Mutating a minibinder against a PTS EIIA domain

The target is a PTS EIIA type-2 domain-containing protein from unclassified Candidatus Omnitrophota.

Target sequence: MKIMDFLSKKAIGADIKSTKKEDVIRELVDLLIASEEIDKKYRNKLIEQLMAREALGSTAIGQGVGIPHTKSECVNKLIAVFGLSQAGVDFDSLDGEKAYIFFLLIAPIDSAGPHLKALARISRLLKDKYFRDALRECKDEKSILKVIVQEDEKKI

Starting binder: NDDAPVIVTLIFTIQLGDDEVSVIFIFDANSENPDDDSDVIKELLLRMEEIVEEYPDHYDQLYAFNEAIRIFLMALLKALRRRRLRRRARRR

A model of the two together, with the target as the first chain:
């Protein structure tokens, strides 16, 4: 499974403005709506479901990375959005530091396999400090897309 | 001794059909390097990728297993980090 199998080219935000957990999750869901990946009528339910998962334990694993995710009946396929924050977000990270790089995933209730494979793929790529640094240096969505595509093609 | 290594071994076990599969974590609870904590979480994700490839008929169980371990490890590692920070502050 490749990142580009579930990440729309339109669902990339280079300049996340929010600095608090719920606000960033709202901003990322709004980017999915703007990219036409989800219907706006599901906005509040999806935010609620994502926040419920966060309440069990933060998805910010440290080193500037957050991977908010949930299962939802509001989607019929695995979808993702990417967001980059320059200022950083208070996301209750494992290491007590801010998060800058976000992959937000939403999967159908019956798609546990694709969901788990996507989480593993994202985490594998984000293990590489070069990839994290290259993402954080990007200033626009085109540059982010290029960095993701290049890394996604290099790693198996 | 507050600075001596304290080696923790955690074993998580799941039944997948006829097979019993274990995931094992070994780490120093007193590590001063915050990257060591992030590395424990990354090791979970790498191990899950391997298990998912071996057990494609058990995705629902493996998803739940991964989430439960991750939530537990995050809580444990955060608690250990807070304990280390409080101990360091008291030595002053």
């Amino acid at each position: 499974m490749k990142i580009m199998d579930f990440l729309s080219k339109k669902a990339i935000g280079a300049d996340i403005k929010s600095t608090k957990k719920e606000d960033v999750i709202r901003e990322l869901v709004d980017l999915l709506i703007a990219s036409e990946e989800i219907d706006k009528k599901y906005r509040n339910k999806l935010i609620e479901q994502l926040m419920a998962r966060e309440a069990l334990g933060s998805t910010a694993i440290g080193q500037g990375v957050g991977i908010p995710h949930t299962k939802s009946e509001c989607v019929n396929k695995l979808i993702a959005v990417f967001g980059l924050s320059q200022a950083g977000v208070d996301f209750d990270s494992l290491d007590g530091e801010k998060a800058y790089i976000f992959f937000l995933l939403i999967a159908p209730i019956d798609s546990a396999g694709p969901h788990l494979k996507a989480l593993a793929r994202i985490s594998r790529l984000l293990k590489d400090k070069y990839f994290r640094d290259a993402l954080r240096e990007c200033k626009d969505e085109k540059s982010i897309l290029k960095v993701i595509v290049q890394e996604d093609e290099k790693k198996i | 001794n507050d600075d001596a290594p304290v080696i923790v071994t955690l074993i998580f076990t799941i039944q997948l059909g006829d097979d019993e599969v274990s995931v094992i974590f070994i780490f120093d609870a007193n590590s001063e390097n915050p990257d060591d904590d992030s590395d424990v979480i990354k090791e979970l994700l790498l191990r899950m990728e391997e298990i998912v490839e071996e057990y494609p008929d058990h995705y629902d169980q493996l998803y739940a297993f991964n989430e439960a371990i991750r939530i537990f490890l995050m809580a444990l590692l955060k608690a250990l980090r807070r304990r280390r920070l409080r101990r360091r502050a008291r030595r002053r």

All structures and mutation effects here are computed predictions, not experimental measurements.

Problem 1. Binder D60, in helix 2, only grazes target A112. What does D60H do?

Solution. Predicted affinity is lower, so the starting design remains the parent. H60 rests against target D110 and A112, but contacts with target K117 and K127 are lost elsewhere, perhaps because the ring shifts the binder.

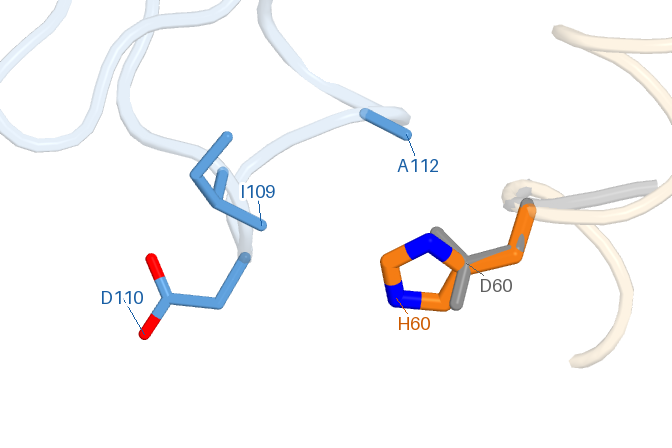
D60H near target D110 and A112, with the old side chain gray, the new one orange and target residues blue. Dashes in these pictures mark polar contacts in a single prediction; the discussion ignores those that don't recur across predictions.

Problem 2. Binder Y63, in helix 2, lies against target K71, A112 and H115. How does Y63S fare?

Solution. It is predicted to be severely damaging, and no reliable binding arrangement emerges. Serine is probably too small to replace the ring's packing.

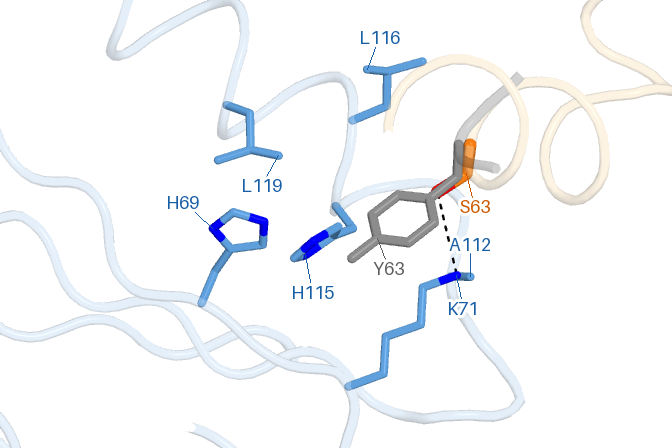
Y63S among target residues including K71, A112 and H115.

Problem 3. Binder S38, in helix 1, hydrogen-bonds to the target's I61 backbone and touches its Q63. What follows from S38T?

Solution. The mutation is predicted to be tolerated, without gain, and the parent stays. Threonine's hydroxyl keeps the bond, while added packing against target I61 may be offset by packing lost elsewhere.

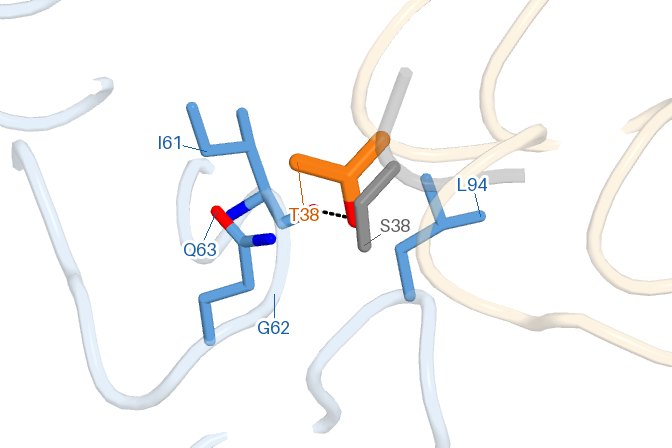
S38T beside target I61, G62 and Q63.

Problem 4. Binder R81, in helix 2, touches target D95 and hydrogen-bonds to its backbone. What happens with R81E?

Solution. Predicted affinity is far lower. The binder cannot be placed with confidence; glutamate presumably loses the hydrogen bond and repels the target's aspartate.

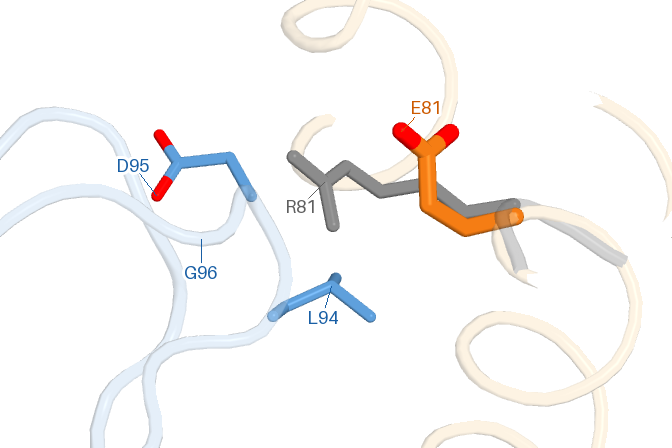
R81E near target L94, D95 and G96.

Problem 5. Binder D39, in helix 1, has no consistent target contact. What does D39E change?

Solution. It is predicted to strengthen binding, and this variant becomes the parent. E39 forms a salt bridge with target K127, probably thanks to the reach of its extra methylene.

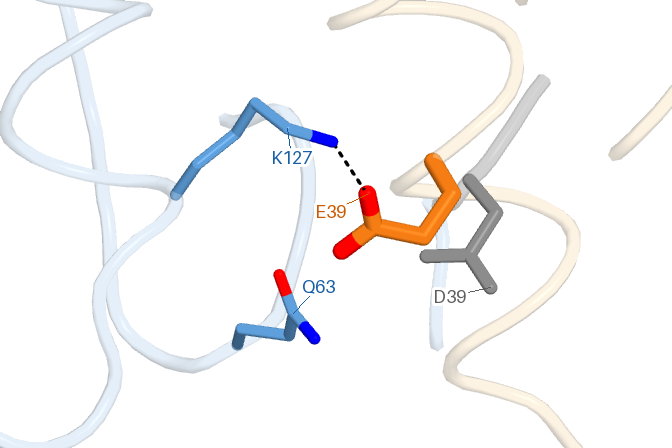
D39E with target Q63 and K127.

Problem 6. Binder E39 now pairs with target K127. How does E39Y compare?

Solution. Predicted affinity is lower. Tyrosine merely brushes target Q63 and the salt bridge disappears, suggesting that this position needs both charge and reach.

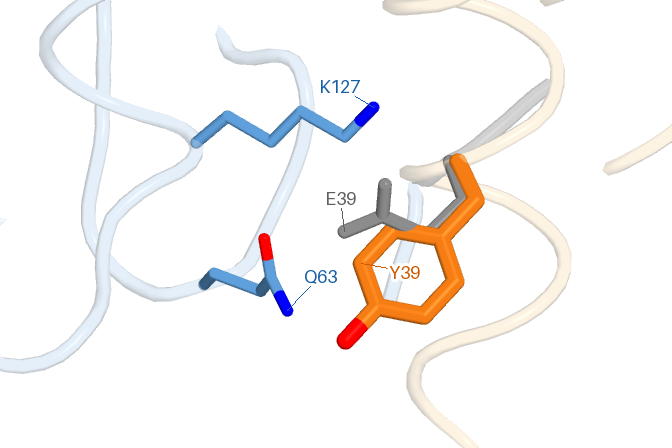
E39Y with target Q63 and K127.

Problem 7. In the parent carrying E39, binder R81 still bonds to the backbone of target D95. What does R81E do here?

Solution. Again it is predicted to weaken binding greatly, with no dependable model of the complex. The added salt bridge apparently cannot compensate.

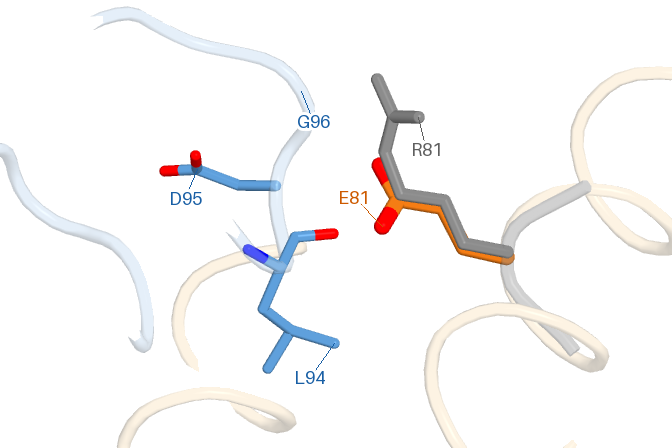
R81E beside target L94, D95 and G96.

Problem 8. Binder D37, in helix 1, sits against target L94. What is the effect of D37L?

Solution. The mutation is predicted to be damaging. Leucine touches the same target residue, so the contacts do not explain the result.

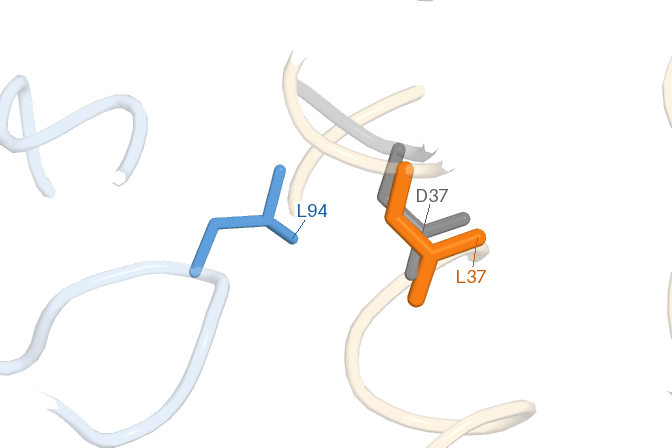
D37L next to target L94.

Problem 9. Binder I41, in helix 1, meets I61 in a target loop. How does I41R fare?

Solution. Predicted affinity is much lower, and the binder's placement becomes uncertain. A long, charged side chain probably suits this hydrophobic contact poorly.

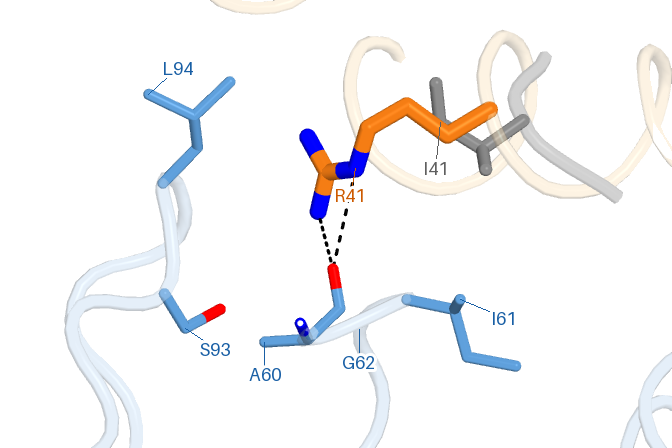
I41R among target residues including I61 and L94.

Problem 10. Binder L77, in helix 2, leans on target L94. What follows from L77S?

Solution. It is predicted to weaken binding sharply. Serine still touches target L94, but binder K78 no longer does, and contacts with target L126 and K127 are lost. Binder D35 also nears the like-charged target D95. Less hydrophobic bulk may unsettle the wider interface.

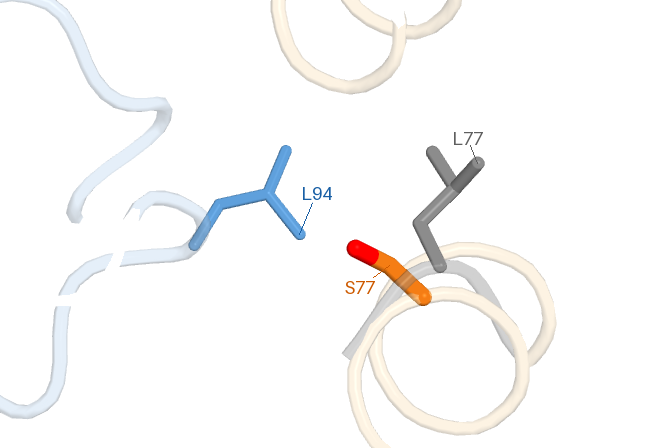
L77S next to target L94.

Problem 11. Binder D60 makes only glancing contact with target A112. What happens with D60F?

Solution. This is predicted to be highly damaging, and no trustworthy complex results. Together with D60H, it suggests that rings fit badly here or that the negative charge matters.

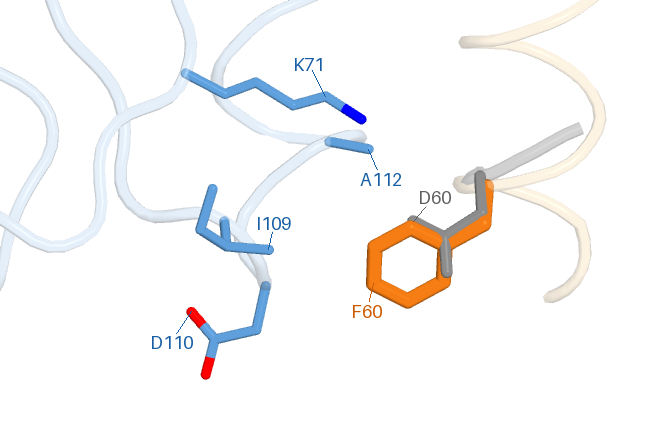
D60F laid onto the parent's pose, near target K71, I109, D110 and A112.

Problem 12. Binder D35, in helix 1, rests against target Q63. What does D35E do?

Solution. Predicted affinity is lower. Glutamate hardly reaches target Q63, and losses elsewhere include the salt bridge from binder E53 to target K117. The shorter acid seems to fit better.

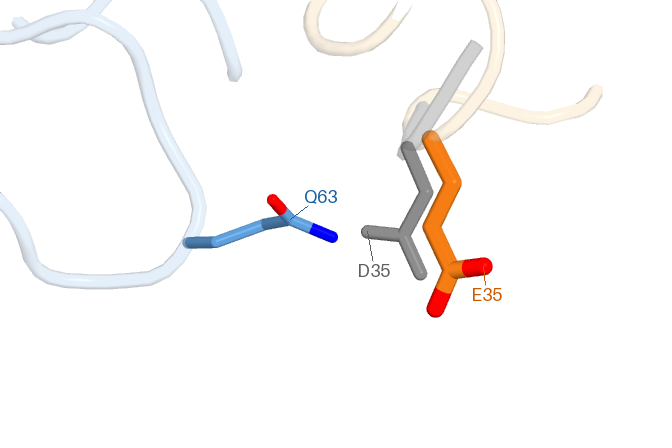
D35E beside target Q63.

Problem 13. Binder E49, in helix 1, touches target A120 and forms a salt bridge with target R124. How does E49G compare?

Solution. Predicted affinity is far higher, and G49 joins E39 in the parent. Glycine only skims target L116 and A120, but binder K42, L45 and E53 gain packing against target L126, L119 and K117, respectively. Removing the side chain may let the helices settle together, outweighing the lost salt bridge.

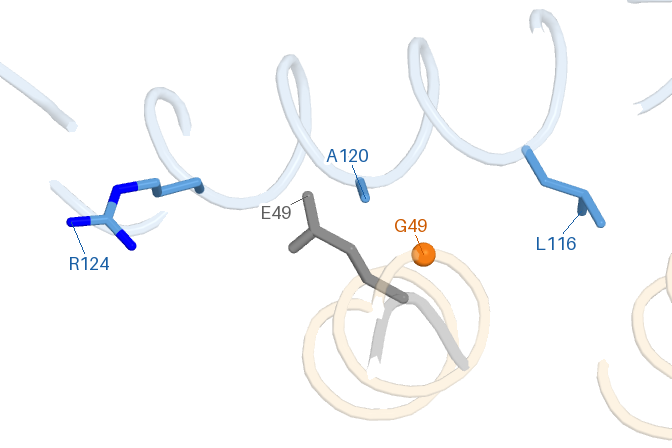
E49G facing target L116, A120 and R124.

Problem 14. Binder S38 retains its bond to the target's I61 backbone and its contact with target Q63. What does S38A change?

Solution. It is predicted to weaken binding. Alanine keeps the contact but loses the bond. Since threonine preserves both, the hydroxyl is probably what counts.

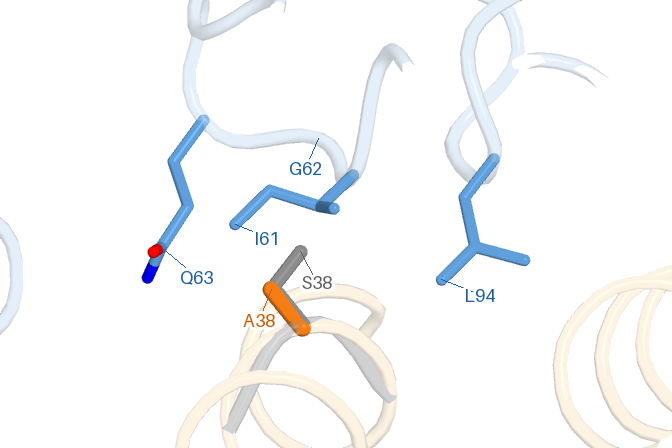
S38A beside target I61, G62 and Q63.

Problem 15. Binder E53, in helix 1, lies along target K117 and forms a salt bridge with it. What is the effect of E53D?

Solution. Predicted affinity is essentially unchanged, and the parent keeps E53. Aspartate gives up the packing but holds the salt bridge, so charge may matter more than length here.

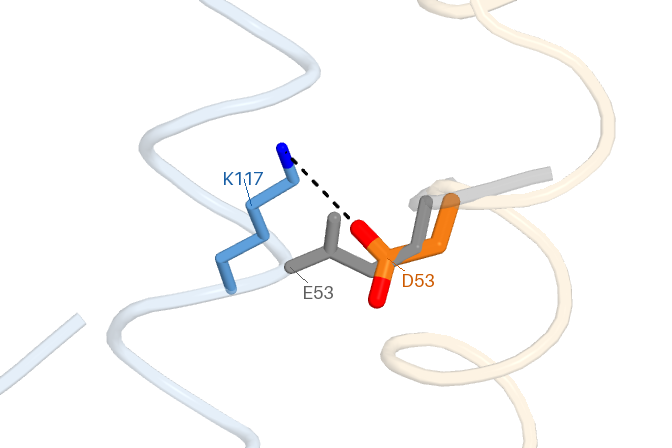
E53D next to target K117.

Problem 16. Binder I71, in helix 2, nestles against R53 and L56 on a target helix. How does I71K fare?

Solution. The mutation is predicted to be very damaging. Lysine scarcely meets target L56, and binder E67 loses its hydrogen bond to target H69. Lost hydrophobic packing and a positive charge near target R53 are likely causes.

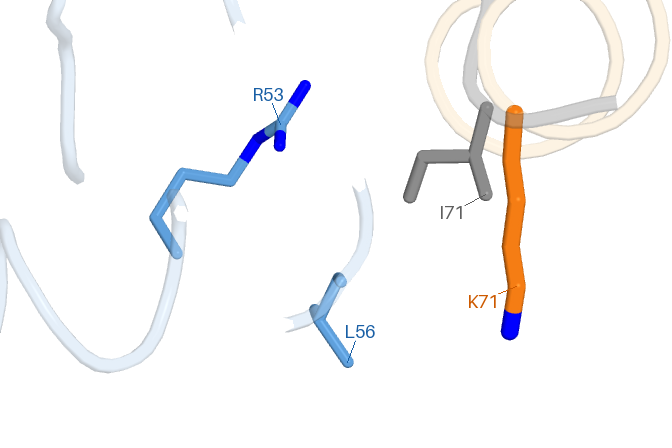
I71K near target R53 and L56.

Problem 17. Binder R70, in helix 2, hydrogen-bonds to target H69 and lies near the like-charged target R53. What follows from R70F?

Solution. It is predicted to be advantageous and is carried forward. Phenylalanine packs against target T59, I61, I67 and H69. Covering this partly hydrophobic patch and relieving repulsion probably outweigh the lost hydrogen bond.

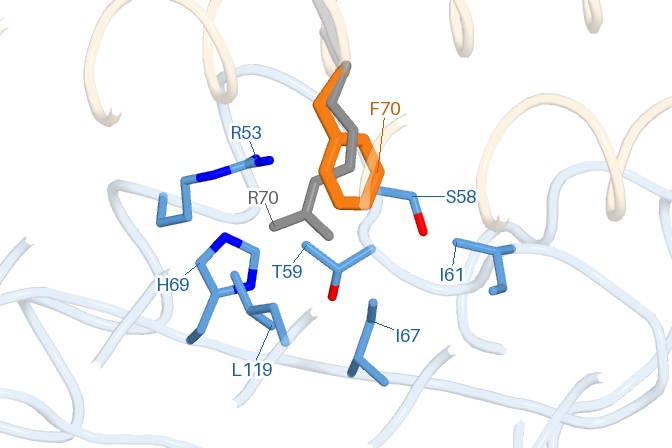
R70F among target residues including R53, T59, I61, I67 and H69.

The best design in the series carries D39E/E49G/R70F. Its interface is modelled with confidence, and its predicted affinity is far higher than that of the starting binder.

Final binder: NDDAPVIVTLIFTIQLGDDEVSVIFIFDANSENPDDDSEVIKELLLRMGEIVEEYPDHYDQLYAFNEAIFIFLMALLKALRRRRLRRRARRR

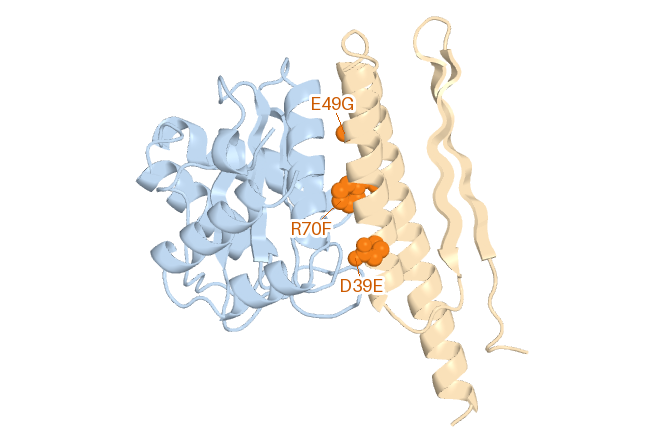
The whole final complex, with the target pale blue, the binder pale orange and side chains that differ from the start as orange spheres.

The predictions favor a binder anchored by hydrophobic and aromatic side chains: I41 and F70 against target I61, Y63 against target K71, A112 and H115, I71 against target L56, and L77 against target L94. At binder position 49, facing the target helix around A120, they prefer glycine to glutamate.

Among polar contacts, they favor a hydroxyl at binder position 38 for the target's I61 backbone, glutamate at 39 for target K127, and arginine at 81 for the target's D95 backbone. Either acid serves at binder position 53, opposite target K117.

On the binder, the predictions argue against positive charge at 41, 70 or 71, serine at 63 or 77, glutamate at 81, and rings at 60. They also favor keeping aspartate over glutamate at 35 and over leucine at 37.